Biochemist: The target is the anaerobic ribonucleoside-triphosphate reductase activating protein, from Bacteria.
Target sequence: MFKGLQKVTLIDFPGVIAATVFTGGCNFRCPWCHNWGLVDPGSVREAPDIEESEILEYLDSRAGRIGGVCVTGGEPTLHGIKLVPFFEKLKQRGLKVKLDTNGYEPEILQMYIRRGVIDYIAMDIKNTFQKYAPTAGLSGLDLTRIERSIAVIRTSGLPHTFRTTVVPGMVDRDEIGEFEQIAGETVVIQGYRDILQEMLVEAERRG
Starting binder: MDEAEDELVDMALDTIDDYRKKGIEPLFAHLVMNKKTGNIYHLILAEDPDGKILVVLKADKNGKISHYEFPLR

The predicted pose of the binder on its target:
């Protein structure tokens, strides 16, 4: 289930010093997926698992310093109810839980919300409706699932963000008005620029 | 290496706390390994009124810890 742990993040959970937990598997095949190793079934099988106990031990050892956990990956909702015990353990520790999702499982989102196991939701708006399926890399994509997830999130009473990653040649910033019509509210634009790789290059050049 | 990684994490949290006390805003923090060299980095991007600073917390393959920082263009 768990494939990675980023021990400190300032970005993945706005306003919270957090850890990021990565789940394996995804129901989308986005061509520009930043986490492709968590999406491709062969790569997921080859990547080592991280034990839930190892994640919890890390969080316990930094109690008072880490205030939340962003659960992301491929697609966390793919794991459905199996992820609920982990969320509950995070909540029992007083940690805030943020869920990243592509929004393709509205029933799972509703279940997480109803169980009170998440505190914040970020959902991707992949593109305009006309470009959604190619951007998600999924022929036969059911757009009604996207629409239902948006409605579930907007009526949840939870803090949330709808976000779109701009990708030159695929996802166009000039179409933000359409992304916002899909979401029914403001959409946060994220750049494709790989800031981590840029910083790593500079760190290695200088060091 | 778990010991060196844990030390870098603690140093990063200390840096974040120290910078916030000094009015330097931490914007990004990330732990990454260069698999070719075995070096582990905890990178911290921060911003003060003079611009952006990259803080590098590094452990080499032998566990030797170093710390450097520089303005980022």
């Amino acid at each position: 289930m768990f494939k990675g742990l980023q021990k400190v993040t300032l970005i993945d959970f706005p306003g919270v010093i957090a850890a990021t937990v990565f789940t394996g598997g995804c129901n989308f095949r986005c061509p520009w997926c930043h986490n492709w190793g968590l999406v491709d079934p062969g790569s997921v099988r080859e990547a080592p698992d991280i034990e839930e106990s190892e994640i919890l031990e890390y969080l316990d050892s930094r109690a008072g310093r880490i205030g939340g956990v962003c659960v992301t990956g491929g697609e966390p909702t793919l794991h459905g109810i199996k992820l609920v015990p982990f969320f509950e353990k995070l909540k029992q520790r007083g940690l805030k839980v943020k869920l990243d999702t592509n929004g393709y499982e509205p029933e799972i989102l509703q279940m997480y919300i109803r169980r009170g196991v998440i505190d914040y939701i970020a959902m991707d708006i992949k593109n305009t409706f006309q470009k959604y399926a190619p951007t998600a890399g999924l022929s036969g994509l059911d757009l009604t699932r996207i629409e239902r997830s948006i409605a579930v999130i907007r009526t949840s009473g939870l803090p949330h963000t709808f976000r779109t990653t701009v990708v030159p040649g695929m996802v166009d910033r000039d179409e933000i008005g359409e992304f916002e019509q899909i979401a029914g509210e403001t959409v946060v634009i994220q750049g494709y620029r790989d800031i981590l790789q840029e910083m790593l290059v500079e760190a290695e050049r200088r060091g | 290496m778990d010991e060196a990684e844990d030390e870098l994490v603690d140093m990063a949290l200390d840096t974040i706390d120290d910078y916030r006390k000094k009015g330097i805003e931490p914007l990004f923090a990330h732990l990454v390994m260069n698999k070719k060299t075995g070096n582990i980095y905890h990178l911290i991007l921060a911003e003060d009124p003079d611009g952006k600073i990259l803080v590098v917390l590094k452990a080499d393959k032998n566990g030797k810890i170093s710390h450097y920082e520089f303005p980022l263009r």
Every structure and every binding outcome we discuss is computed, not measured. Take L31Y first. L31 is on the binder's first strand, and its only contact is a hydrogen bond from its backbone to target Q6. Is the L31Y variant predicted to bind the target more strongly?

Structural biologist: No, it is predicted to bind more weakly than the starting design, which stays the best design so far. Y31 keeps the backbone hydrogen bond and its ring rests on Q6, while L13, on the first helix, loses a backbone hydrogen bond to target R65. The bulkier aromatic side chain may fit poorly here, but the contacts don't settle it.

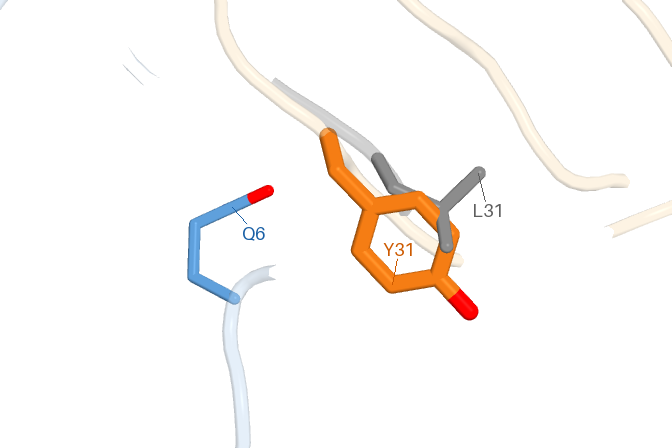
Close-up of L31Y with target residue Q6; the old side chain is gray, the new one orange and the target blue. The close-ups each come from a single predicted structure, whose polar contacts are dashed; the text counts only contacts that most of the models share.

Biochemist: Next is V9A+D17E, both on the first helix. V9 packs against target K7 and Y58, and D17 forms a salt bridge with target R65. Does this pair damage binding to the target?

Structural biologist: It doesn't; predicted binding improves, and both edits carry forward. A9 makes only slight contact with K7, V8 and Y58, while E17 keeps the salt bridge to R65. Nearby, E5 now packs on K7, and L13 packs on R62 and I66. Perhaps the smaller residue at 9 lets its neighbors settle closer, but the edits came together, so neither can be credited alone.

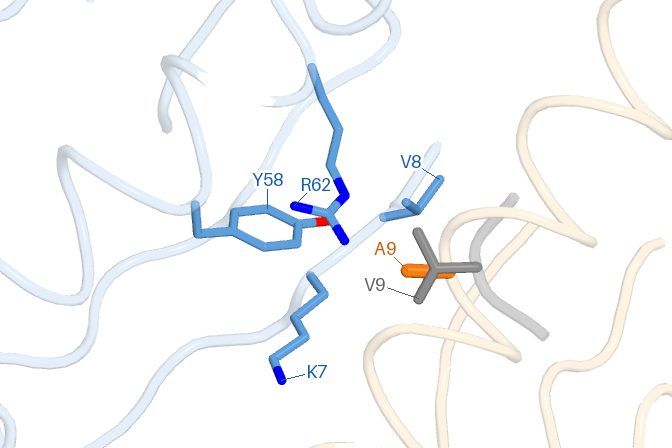
Close-up of V9A with target residues K7, V8, Y58 and R62.

Biochemist: Now A9G+L54I. A9 has those slight contacts with K7, V8 and Y58, and L54, on the third strand, packs on target M199. Should this variant be considered a downgrade from the best design so far?

Structural biologist: Yes, a predicted downgrade, so A9 and L54 stay. I54 still packs on M199. G9 has only a faint contact with V8, and E5 loses both its packing and its salt bridge with K7. Glycine makes helices more flexible, which might disturb E5, though the variant doesn't separate the two edits.

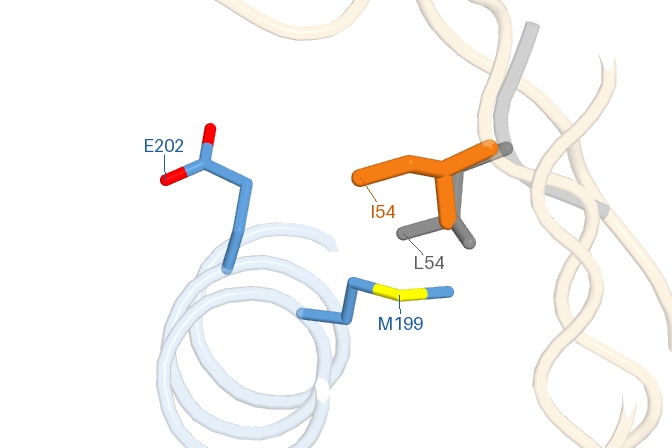
Close-up of L54I with target residues M199 and E202.

Biochemist: R20 sits toward the end of the first helix, where it packs on target I17. Is R20W expected to be affinity-enhancing or affinity-reducing?

Structural biologist: Expected to be reducing, so R20 stays. W20 packs on I17 just as R20 did, and no other contact changes. The large ring gains nothing visible in exchange for the lost positive charge, but the contacts don't explain the drop.

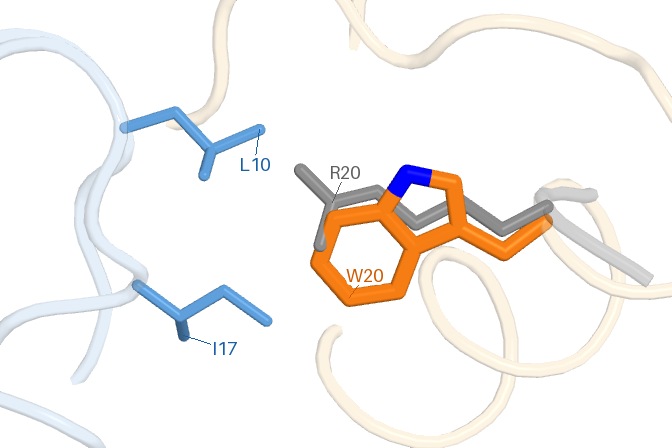
Close-up of R20W with target residues L10 and I17.

Biochemist: H30, on the first strand, hydrogen-bonds to target Q6 and T9 and packs on Q6, I11 and L196. Should I prioritize H30I when choosing which binders to make?

Structural biologist: No, deprioritize it; predicted binding falls by a large margin, and H30 stays. I30 keeps the packing on Q6, I11 and L196 but loses both hydrogen bonds. A likely reason is that an aliphatic side chain offers nothing polar to Q6 and T9.

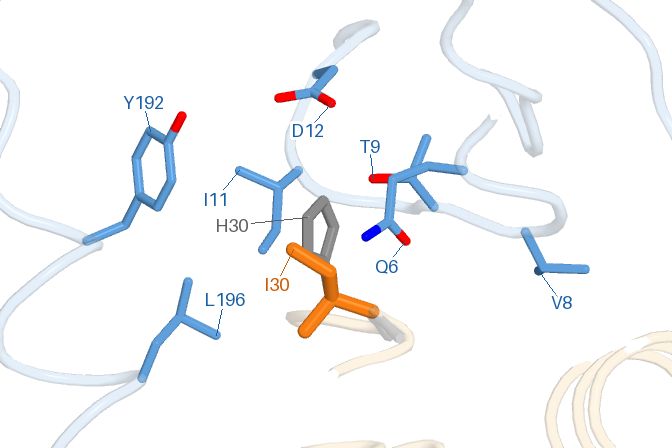
Close-up of H30I with target residues Q6, V8, T9, I11, D12, Y192 and L196.

Biochemist: Consider D6N+L31M. D6, on the first helix, forms salt bridges with target K7 and R62. L31 still has only its backbone hydrogen bond to Q6. Is this variant predicted to bind more strongly?

Structural biologist: Yes, it is predicted to bind more strongly, and both edits carry forward. N6 trades the two salt bridges for one hydrogen bond to K7. M31 keeps the backbone bond and adds packing on target P41. That extra nonpolar contact may help, but the share belonging to each edit is unknown.

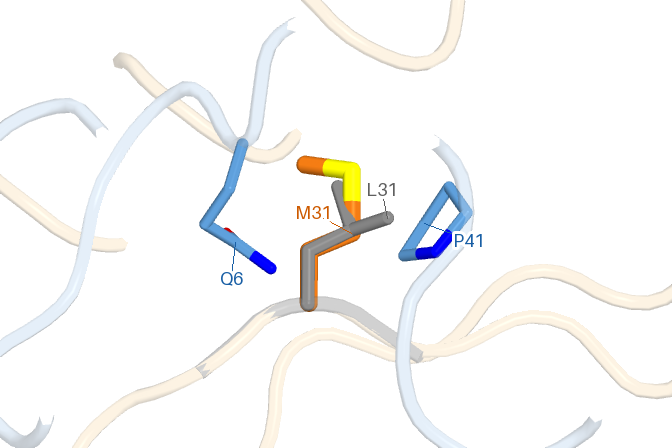
Close-up of L31M with target residues Q6 and P41.

Biochemist: D2 is near the start of the first helix. It makes a salt bridge with target K7 and a backbone hydrogen bond to the same residue. Does D2N damage binding?

Structural biologist: It doesn't; predicted binding is about the same. With no gain, D2 stays in the best design so far. N2 has only slight contact with K7 and target E54. K7 still has other binder partners, E5 and N6, which may be why losing this charge costs so little.

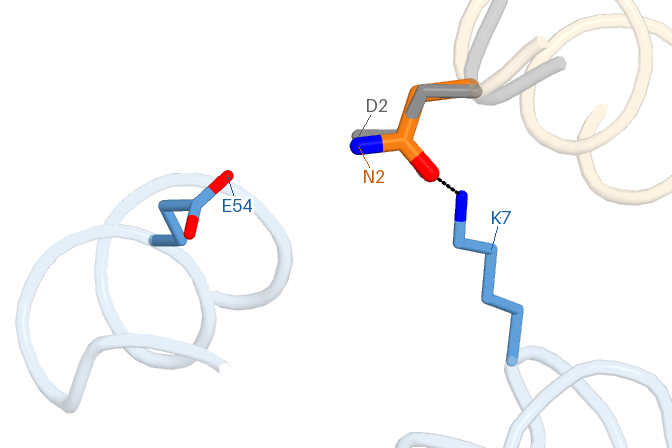
Close-up of D2N with target residues K7 and E54.

Biochemist: Then A29L+F70D. A29, on the first strand, pairs backbone to backbone with target L10, makes a backbone hydrogen bond to T9 and packs on L10. F70, on the fourth strand, packs on target E202 and R206. Is this variant a downgrade from the best design so far?

Structural biologist: Yes, and a large one by prediction, so A29 and F70 stay. L29 keeps the backbone bonds and packs on V8, T9 and L10. D70 gains a salt bridge with R206 but places its negative charge near E202. H42, on the second strand, also loses its hydrogen bond to the backbone of V8. Repulsion from E202 could contribute, but the damage can't be assigned to either edit.

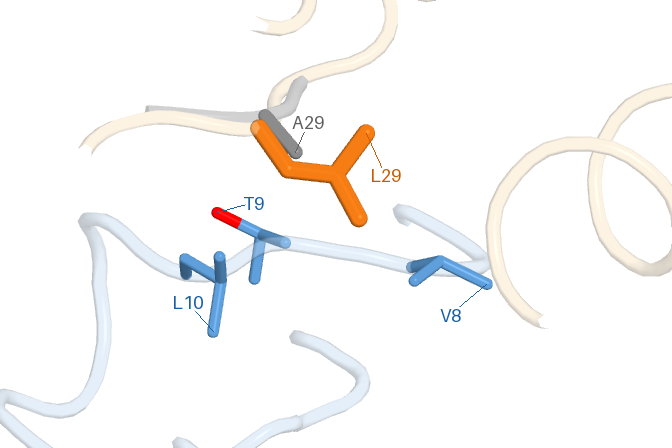
Close-up of A29L with target residues V8, T9 and L10.

Biochemist: Back to H30, with its hydrogen bonds to Q6 and T9 and its packing on Q6, I11 and L196. Is H30Y expected to be affinity-enhancing or affinity-reducing?

Structural biologist: Expected to be neither; it comes out about level, and H30 stays. Y30 loses both hydrogen bonds, as I30 did, but packs on T9 as well as Q6, I11 and L196. So those bonds alone can't explain the fall with isoleucine. Histidine and tyrosine share an aromatic ring with a polar group, which may be what suits this spot.

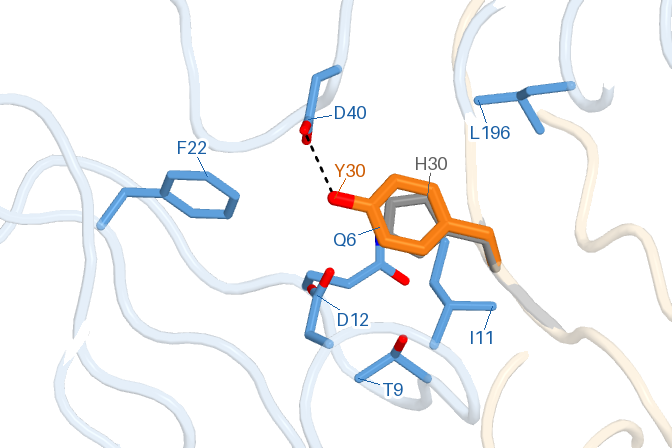
Close-up of H30Y with target residues Q6, T9, I11, D12, F22, D40 and L196.

Biochemist: The next variant is A9V+Y41R. A9 touches K7, V8 and Y58 only slightly. Y41, on the second strand, packs on target L200, A203 and E204. Should I prioritize it when choosing which binders to make?

Structural biologist: No, deprioritize it; predicted binding falls sharply, and A9 and Y41 stay. V9 packs on K7 and Y58 again, and R41 forms a salt bridge with E204 but no longer packs on L200 or A203. Elsewhere, A29 loses its backbone bonds to T9 and L10. One new salt bridge may not repay the lost packing, though the two edits remain entangled.

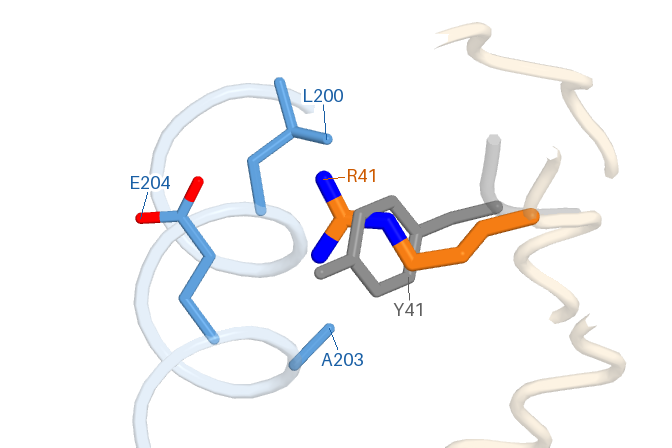
Close-up of Y41R with target residues L200, A203 and E204.

Biochemist: H30D+P71E puts an acid at each position. H30 has the contacts already described, and P71, near the end of the fourth strand, touches target R206 only lightly. Is this variant predicted to bind more strongly?

Structural biologist: No, it is predicted to bind more weakly, and H30 and P71 stay. D30 retains only the packing on I11 and sits near target D12, another negative charge. E71 still touches R206 lightly. The like charges near D12 are a plausible cause, though P71E can't be excluded.

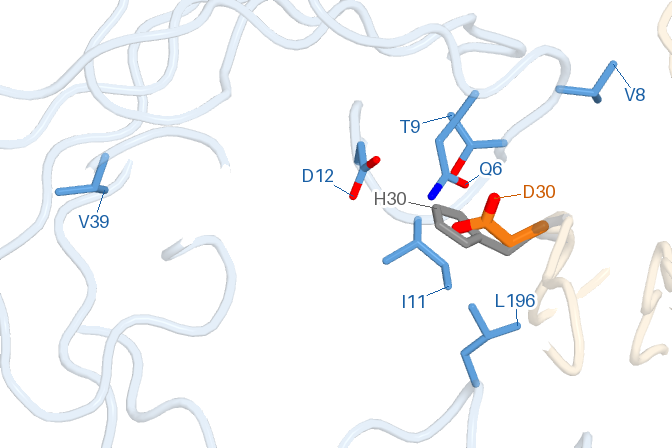
Close-up of H30D with target residues Q6, V8, T9, I11, D12, V39 and L196.

Biochemist: In D14N+Y68S, D14 on the first helix starts with a salt bridge to target R65. Y68, on the fourth strand, hydrogen-bonds to the backbone of target A203 and packs on R206 and G207. Does the pair damage binding?

Structural biologist: It doesn't, as far as the prediction shows; binding is about the same, and the best design so far is unchanged. N14 hydrogen-bonds to R65, while S68 has no lasting contact with the target. E17 still pairs with R65, which may cushion the first edit. The contacts don't show why losing those of Y68 costs so little.

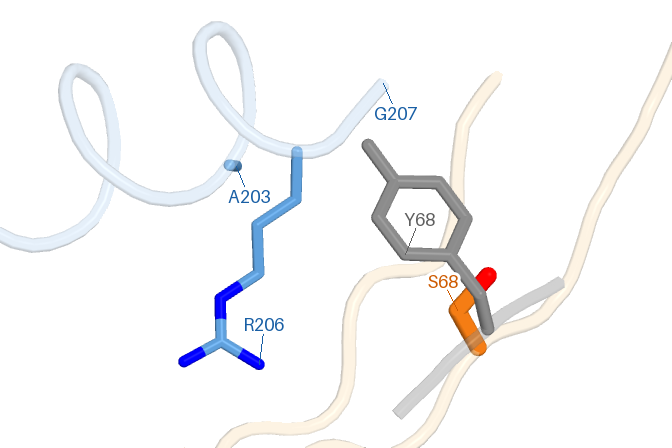
Close-up of Y68S with target residues A203, R206 and G207.

Biochemist: F28 is on the first strand, packed against target I11 and I195. Should F28I be considered a downgrade from the best design so far?

Structural biologist: No, a predicted upgrade, and it carries forward. I28 packs on I11, Y192 and M199, giving up I195. As the only edit, it earns the credit itself. The smaller, branched aliphatic side chain probably suits this greasy patch better than the flat ring did.

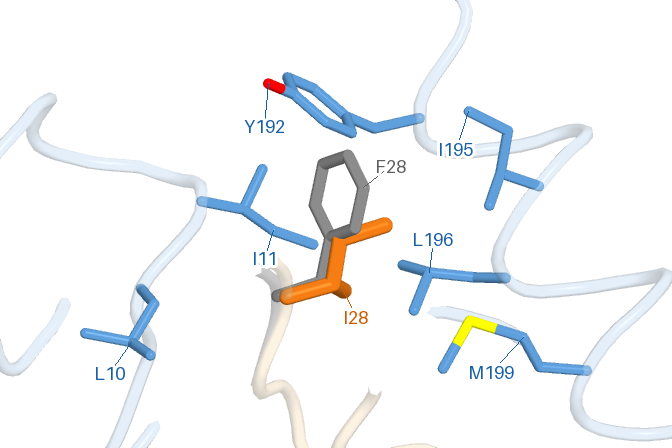
Close-up of F28I with target residues L10, I11, Y192, I195, L196 and M199.

Biochemist: N34, at the end of the first strand, hydrogen-bonds to target E204. Is N34S expected to be affinity-enhancing or affinity-reducing?

Structural biologist: Expected to be neither; it is about level, and N34 stays. S34 also hydrogen-bonds to E204. Y41 loses its own hydrogen bond to E204 but packs on A203. Both residues at 34 are small and polar, which likely explains the similar result.

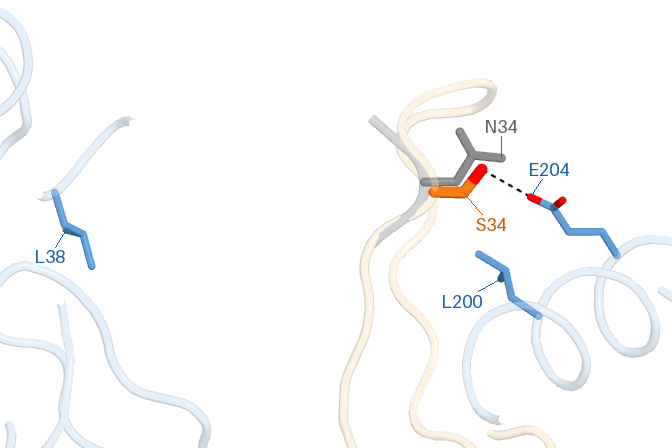
Close-up of N34S with target residues L38, L200 and E204.

Biochemist: E7Q+T37S changes a first-helix residue and a loop residue, neither with a steady target contact. Should I prioritize it?

Structural biologist: No particular reason to; predicted binding is about unchanged, and E7 and T37 stay. Q7 still has no steady contact, and S37 only brushes E204. Edits this far from the main contacts would be expected to matter little.

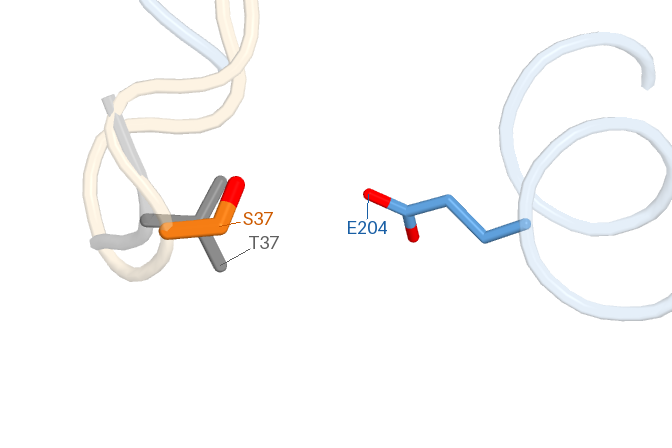
Close-up of T37S with target residue E204.

Biochemist: Which design is the overall best?

Structural biologist: The one carrying V9A, D17E, D6N, L31M and F28I. It is predicted to bind far more strongly than the starting design.
Final binder: MDEAENELADMALDTIEDYRKKGIEPLIAHMVMNKKTGNIYHLILAEDPDGKILVVLKADKNGKISHYEFPLR

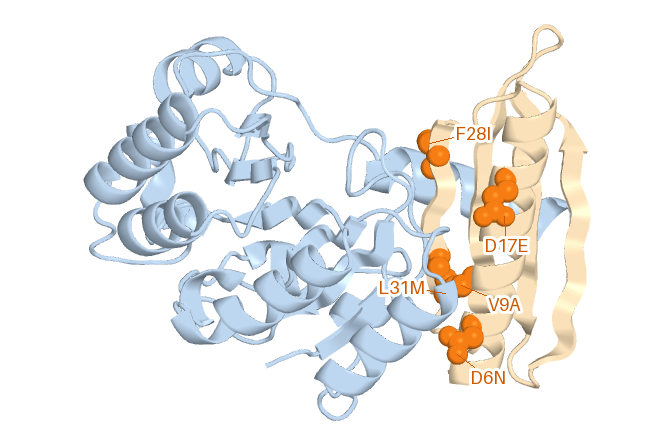
The whole final complex, with the target pale blue, the binder pale orange and the side chains that differ from the start shown as orange spheres.

Biochemist: So what does this target want from a binder?

Structural biologist: The predictions favor a helix carrying acidic and polar groups beside a strand with a greasy face. On the helix, E5 and N6 engage target K7, D10 pairs with R62, and D14 and E17 pair with R65. Single charges there can be spared: D2N is neutral, and D14N is tolerated alongside Y68S. Position 9 seems to favor alanine over valine or glycine, though each comparison included a second edit.

On the first strand, position 28 wants a compact aliphatic side chain against I11, Y192 and M199. Position 30 accepts histidine or tyrosine; avoid isoleucine, and be wary of aspartate near D12. At 31, avoid tyrosine; methionine is favored only as part of a pair. A small polar residue at 34 suits E204.

Across the other strands, L43, L45 and L54 supply nonpolar packing on M199, and Y41 covers L200. Keep F70 and A29, since changing them together is predicted to be costly, and be cautious about adding negative charge near E202. Above all, a new contact or salt bridge doesn't guarantee a predicted gain.